How does a small helical protein grip a surface made mostly of loops? This site on a bacterial YbhB/YbcL family Raf kinase inhibitor-like protein mixes prolines, glycines and aromatic rings with polar side chains, so a partner has to match an irregular shape while paying for any polar group it takes out of water. The binder here is a 68-residue minibinder. All structures and outcomes that follow are computed predictions, and none has been confirmed by experiment.

Target sequence: MKLIRMTMPLLTATLLLIFCSSCSKKDEIRPLTQGGVMKLSCSAFADGEKIPVEFAKLGENRIPPLEIAGVPDGTKTLAIIVHDPDAPMPGGFYHWTLWNIPPETTSIGTGNLPAGAVEGETSWGTSGYNGPQPPFGTHRYIFYLYALNTDLNLPADSNVKELKAAMKEHVLEITSLTGKFAAKDNP

Starting binder: DEEEDKENLKEFKDIMDKYLEKDLKDDEEAQKLYEKFLKKVEKDPEGFLEDMTEFLTKLFELGKTPYI

Structure prediction before any mutation:
């Protein structure tokens, strides 16, 4: 039984949330080109390695020092989405969104958001970066970087679903940087 | 797998015990939710992930958990 969609009375919505696998293919963002060289990196941790506690929610909650290179020709803006697929919530948990980043941007960090860039609503229900905070185990925190052939006409309070819909068919290239954070390392 | 789940449950409880005692000490609603969670897990440890998800979701809706 595929359930599908819903906004609906409280009672029946609960049943349908248990099964969230039916539409995952349609929600994927596919780039217009393949084989680019765009790269997202961080001087504080290597891809696949531990995120320092300074960038964790219960630490100092700072934005990691991100570095961007290889942005493809034709890019008008960049966007960032940070996703924890290991969070104990359906669909994981979104920790940060940022869009309309100027294409010439080479670094982003705490206190250094690019002019014109907009932070959106996260899974916290608020805007802005909230670092790793897992309740047990070790979670992945995937920083996705998107090169877009357009700017986005989205209000600042737009959520991740609205952001992904606005980016659809405009993505030239996608790259990512993954950090890990363990619950035992929460301060 | 069964050993990993036991370790995850212990780690979660250690974290939540500190949080409830330190930051939510006088919050009767949060304390009752946590006691309900502990009773469910004691009766059926294999349901830990579902019980934890329910507990954390309710705390989150109340604006009370820093752990996700």
């Amino acid at each position: 039984m595929k359930l599908i969609r819903m906004t609906m009375p409280l009672l029946t919505a609960t049943l349908l949330l248990i099964f969230c696998s039916s539409c995952s293919k349609k929600d994927e963002i596919r780039p217009l080109t393949q084989g680019g060289v765009m790269k997202l990196s961080c001087s504080a941790f290597a891809d696949g390695e531990k995120i320092p506690v300074e960038f964790a929610k219960l630490g100092e909650n700072r934005i990691p020092p991100l570095e961007i290179a290889g942005v493809p020709d034709g890019t008008k803006t960049l966007a960032i989405i940070v996703h924890d697929p290991d969070a104990p919530m359906p669909g994981g948990f979104y920790h940060w969104t940022l869009w309309n980043i100027p294409p010439e941007t080479t670094s982003i960090g705490t206190g250094n958001l690019p002019a014109g860039a907009v932070e959106g609503e996260t899974s916290w229900g608020t805007s802005g970066y909230n670092g790793p905070q897992p309740p047990f185990g070790t979670h992945r925190y995937i920083f996705y970087l998107y090169a877009l052939n357009t700017d986005l006409n989205l209000p600042a309070d737009s959520n991740v679903k609205e952001l992904k819909a606005a980016m659809k068919e405009h993505v030239l290239e996608i790259t990512s940087l993954t950090g890990k954070f363990a619950a035992k390392d929460n301060p | 797998d069964e050993e990993e789940d036991k370790e995850n449950l212990k780690e979660f409880k250690d974290i939540m015990d500190k949080y409830l005692e330190k930051d939510l000490k006088d919050d009767e609603e949060a304390q009752k939710l946590y006691e309900k969670f502990l009773k469910k897990v004691e009766k059926d440890p294999e349901g830990f992930l579902e019980d934890m998800t329910e507990f954390l979701t309710k705390l989150f809706e109340l604006g009370k958990t820093p752990y996700i």

Each round mutates the current lead, the best design so far, beginning with the starting binder.

## Round 1: Phe12Ser

Phe12Ser, in binder helix 1, ranks worse than the starting design. The phenylalanine lies against target Pro135 and Phe136, and with serine the binder can no longer be placed reliably. A small hydroxyl side chain probably cannot replace that broad nonpolar face, and Phe12 stays.

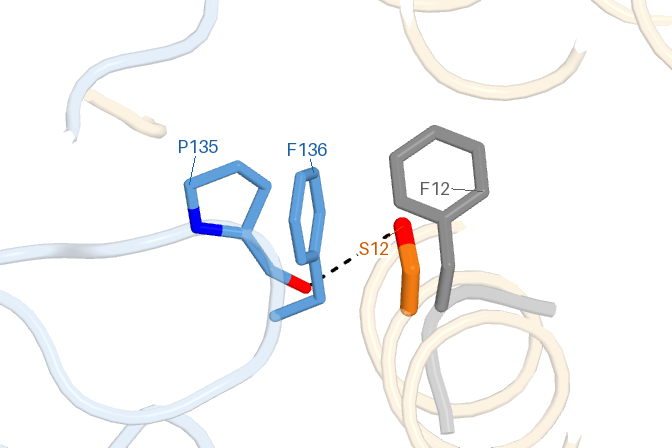
Phe12Ser, with the old side chain in gray, the new one in orange, and target Pro135 and Phe136 in blue. Here and below, any dashes link polar atoms that lie close in one sampled model; only those that persist from model to model count as bonds in the text.

## Round 2: Tyr67Thr

With Tyr67Thr, in the binder's C-terminal loop, predicted affinity is far lower. The tyrosine reaches target Leu58, Pro135 and Asn186, whereas the threonine variant has no dependable docked position. The long aromatic side chain seems to anchor the tail, and it is retained.

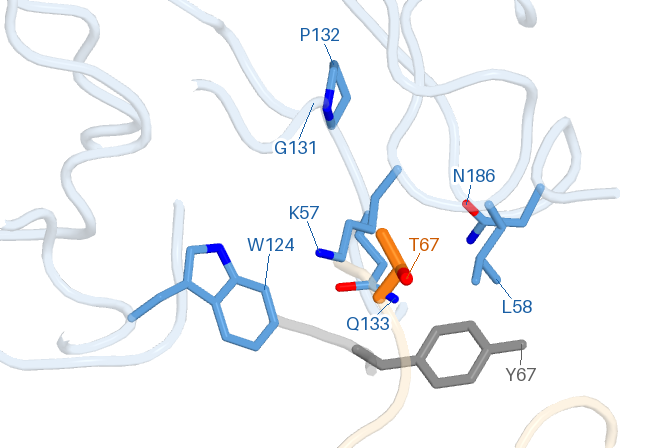
Tyr67Thr laid onto the earlier pose, with target residues including Lys57, Leu58, Trp124 and Asn186.

## Round 3: Leu56Met and Thr65Val

Leu56Met in helix 3 and Thr65Val in the tail together make the modelled interaction stronger. Leucine touches target Pro135, while the flexible methionine spans both Pro135 and Pro88. Binder position 65 only grazes target Trp124 either way. Binder Thr53 trades a hydrogen bond for contact with target Met89 and Pro90, and binder Phe48 and Leu49 leave target Phe136. The mutations cannot be credited separately, and both enter the current lead.

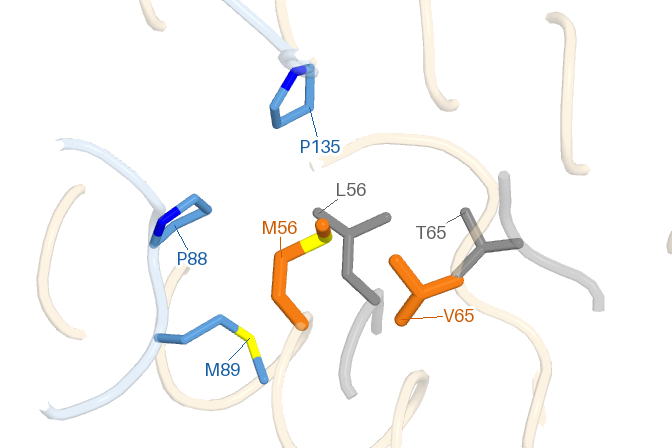
Leu56Met and Thr65Val, with target Pro88, Met89 and Pro135.

## Round 4: Ile15Phe

Ile15Phe, in helix 1, is predicted to boost binding and is carried forward. The ring keeps isoleucine's contact with target Pro135 and extends to Gln133, plausibly covering more of that loop. The binder also shifts, moving its Tyr67 from target Pro135 to target Lys57 and Phe93, so some of the benefit may be indirect.

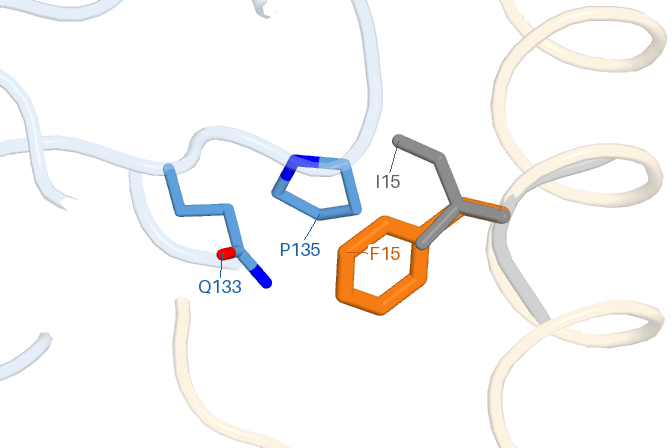
Ile15Phe beside target Gln133 and Pro135, with the old binder laid onto the new pose.

## Round 5: Ile68Gln

The modelled interaction gets weaker with Ile68Gln, at the binder's C terminus. Isoleucine sits among target Pro88, Phe93 and Pro135. Glutamine exchanges Pro88 for target Ala87 and Met89, and its backbone adds a hydrogen bond to target Tyr141, but binder Tyr67 loses one to target Gln133. Placing an amide in such nonpolar surroundings probably costs more than it returns, and Ile68 stays.

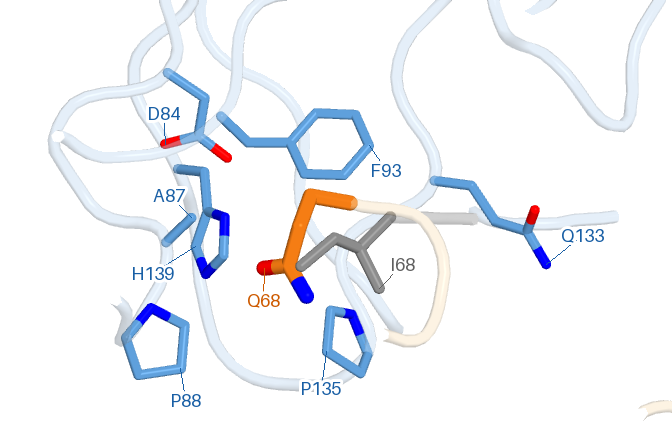
Ile68Gln among target residues including Ala87, Pro88, Phe93 and Pro135.

## Round 6: Met56Phe

Met56Phe, in helix 3, ranks worse than the current lead. Methionine now rests against target Pro88 and Met89; phenylalanine keeps only Pro88, and the binder moves. A rigid ring may follow this loop less well than a flexible chain does.

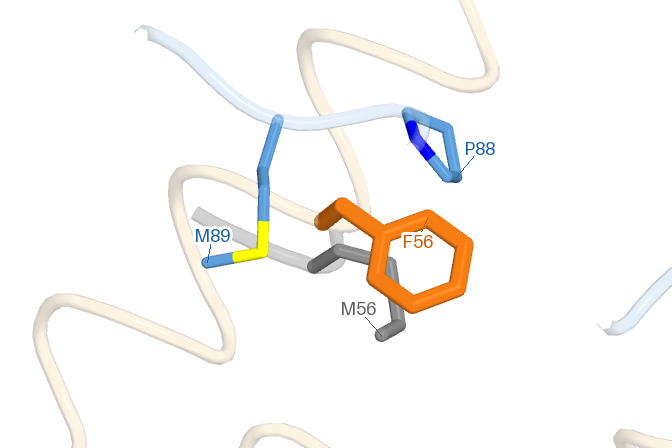
Met56Phe next to target Pro88 and Met89.

## Round 7: Met56Asn

Predicted affinity is also lower with Met56Asn. The short, polar side chain scarcely reaches target Pro88 and Met89, and as the pose changes, binder Tyr67 loses target Phe93 and its hydrogen bond to target His95. Taken with leucine and phenylalanine, this suggests a preference for a long, pliable, nonpolar chain. Met56 remains.

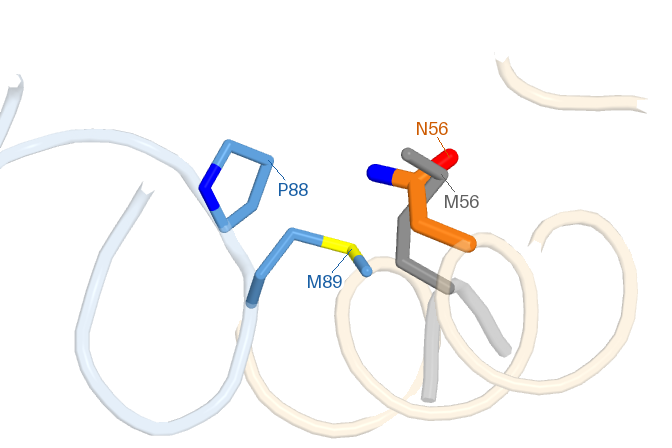
Met56Asn with target Pro88 and Met89.

## Round 8: Met52Tyr

Met52Tyr, a turn earlier in helix 3, is predicted to diminish binding sharply and is dropped. Methionine lies between target Pro88 and Phe136, and the tyrosine variant yields no trustworthy arrangement of the complex. The likeliest reading is that the gap cannot take a bulky ring.

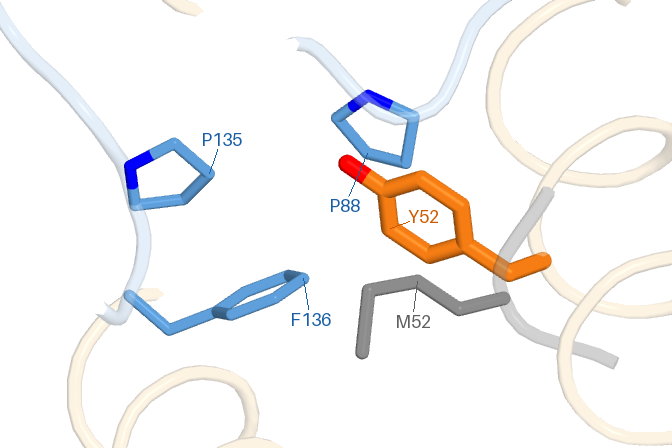
Met52Tyr near target Pro88, Pro135 and Phe136.

## Round 9: Glu11Asp and Glu50Arg

The pairing of Glu11Asp in helix 1 with Glu50Arg in helix 3 ranks far worse, and neither is kept. Glu11 leans on target Phe136 and hydrogen-bonds to the backbone of target Gly137. Aspartate, one methylene shorter, keeps the contact but loses the bond. Binder position 50 has no consistent partner on the target in either form. Suspicion falls on the shortened acid, although the charge reversal could contribute.

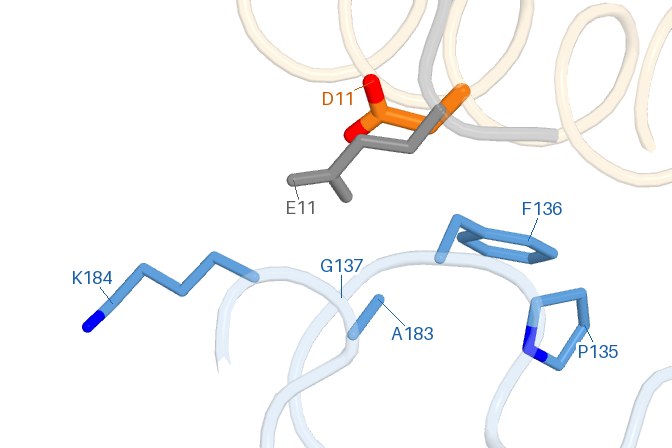
Glu11Asp with target residues including Phe136, Gly137 and Lys184.

## Round 10: Phe60Lys

Phe60Lys, in helix 3, gives higher predicted affinity and becomes the current lead. Both side chains touch target Met89, and binder Thr57 loses target Pro90, so the contacts do not explain the gain. Lysine may suit a partly exposed position, offering its methylenes to the target and its charge to water.

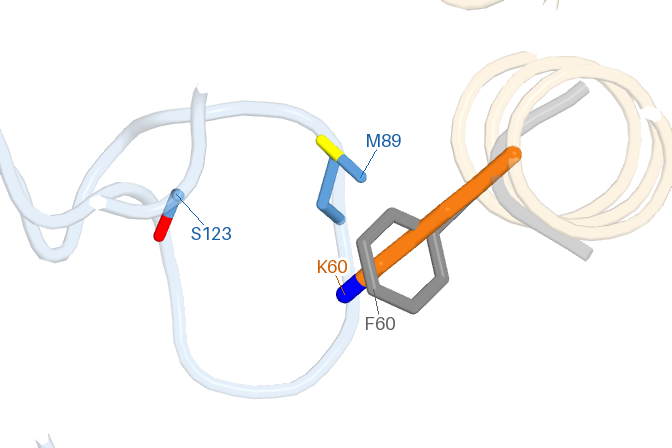
Phe60Lys beside target Met89 and Ser123.

## Round 11: Ile68Gln

Ile68Gln, now in the Lys60 background, makes the modelled interaction much weaker. Glutamine again gives up target Pro88 for Ala87, while its backbone bonds to target Gln133 and Tyr141. Binder Glu7 gains a salt bridge to target Lys184, but binder Phe15, Leu49 and Thr53 all lose packing. The added polar links apparently cannot compensate for a poorer nonpolar fit, and isoleucine is kept.

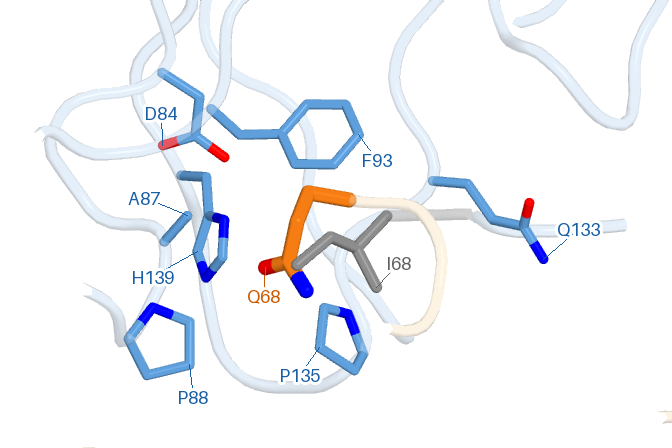
Ile68Gln with target residues including Ala87, Pro88, Phe93 and Gln133.

## Round 12: Phe15Ile

The reversion Phe15Ile ranks far worse than the current lead. Isoleucine holds target Pro135 but falls short of Gln133, and binder Tyr67 loses its contact with target Phe93 and its bond to His95. Phe15, which stays, may therefore help seat the tail as well as cover the target loop.

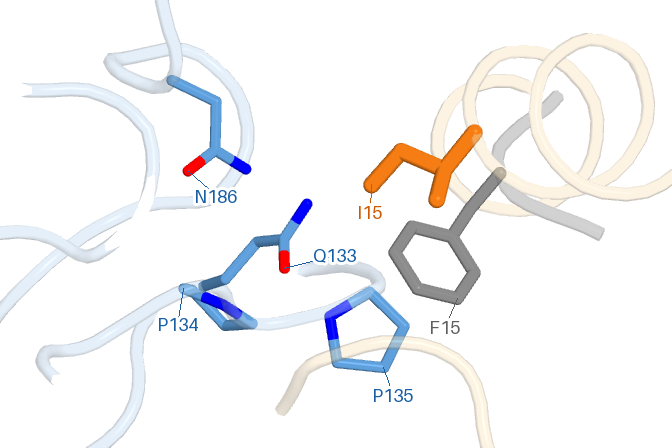
Phe15Ile with target Gln133, Pro134, Pro135 and Asn186.

## Round 13: Glu11Leu

Predicted affinity falls steeply with Glu11Leu, so the glutamate remains. Leucine still meets target Phe136, but its side chain cannot bond to target Gly137. Binder Asn8 takes up a bond to that backbone, yet binder Thr53 loses target Pro88, Met89 and Pro90. As with aspartate, touching Phe136 seems insufficient without a polar tip at the proper distance.

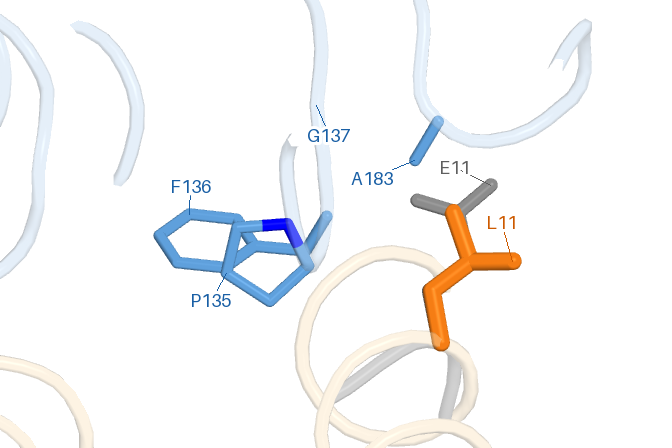
Glu11Leu near target Pro135, Phe136, Gly137 and Ala183, with the old binder laid onto the new pose.

## Round 14: Met52Ala

Met52Ala ranks better and joins the current lead. Methionine at this stage touches target Phe136, whereas alanine only brushes target Pro88, and binder Phe48 now reaches Phe136. Removing bulk probably lets the neighbours settle around that ring, which also fits the result with tyrosine.

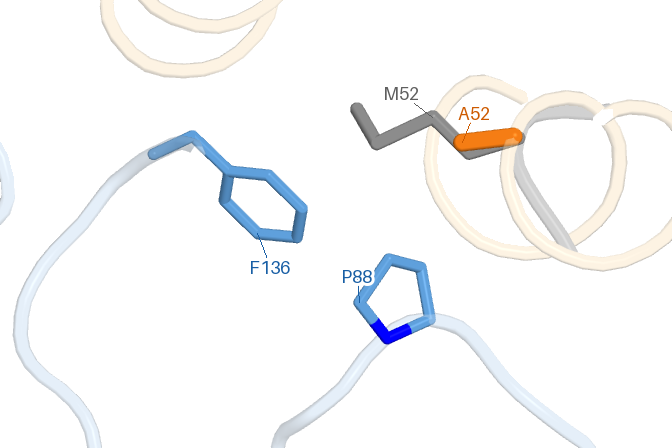
Met52Ala with target Pro88 and Phe136.

## Round 15: Phe15Ile

Repeated alongside Ala52, Phe15Ile is predicted to diminish binding, though less severely than before. Contact with target Gln133 again disappears, and binder Tyr67 parts from target Lys57 and Phe93. New contacts from binder Glu11 to target Ala183 and Lys184 do not appear to make up the difference, and Phe15 is retained.

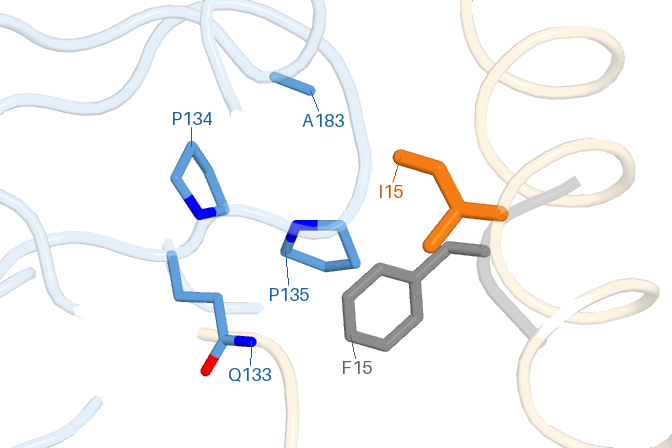
Phe15Ile beside target Gln133, Pro134, Pro135 and Ala183.

## Round 16: Lys25Pro

With Lys25Pro, in a binder loop, the modelled interaction gets stronger, and the mutation is kept. Neither residue makes lasting contact with the target, and binder Met56 loses target Met89, so the contacts offer no explanation. Proline might help by restricting the loop and steadying the helices.

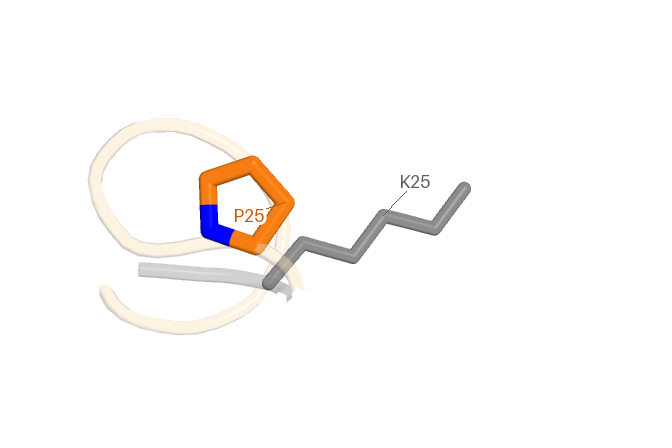
Lys25Pro, with no target residue close enough to be drawn.

## The final design and what the target wants

The best design overall is the one from round 16, carrying Ile15Phe, Lys25Pro, Met52Ala, Leu56Met, Phe60Lys and Thr65Val. It ranks far better than the start, and its interface is predicted with confidence.

Final binder: DEEEDKENLKEFKDFMDKYLEKDLPDDEEAQKLYEKFLKKVEKDPEGFLEDATEFMTKLKELGKVPYI

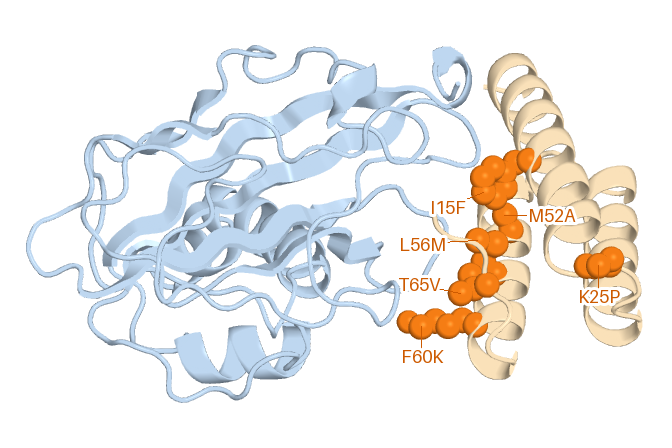
The whole final complex, with the target in pale blue, the binder in pale orange and side chains that differ from the start as orange spheres.

The predictions favor a binder that wraps the target loop from Gln133 to Gly137 in nonpolar surface. Phenylalanines at binder positions 12 and 15 cover target Pro135, while binder Asn8, Phe12, Phe48 and Leu49 surround target Phe136. Binder position 11 does best with glutamate, which is long enough to lie along that ring and still bond to the target backbone.

In the binder's tail, they favor tyrosine at 67 and a hydrophobic residue such as isoleucine at 68. Tyr67 ends up among target Lys57, Phe93, Trp124 and Gln133, with hydrogen bonds to target His95 and the backbone of Asn130 and Gly131. Ile68 bridges target Pro88, Phe93 and Pro135.

Along helix 3, where binder Thr53 lies across target Pro88, Met89 and Pro90, fit appears to matter more than size: the preferred binder residues are a small alanine at 52, a flexible methionine at 56 and lysine over phenylalanine at 60. Away from the interface, proline is favored at binder position 25. The predictions argue against rings at binder positions 52 and 56, smaller side chains at 12, 15 and 67, amides at 56 and 68, and giving up the hydrogen bond made by Glu11.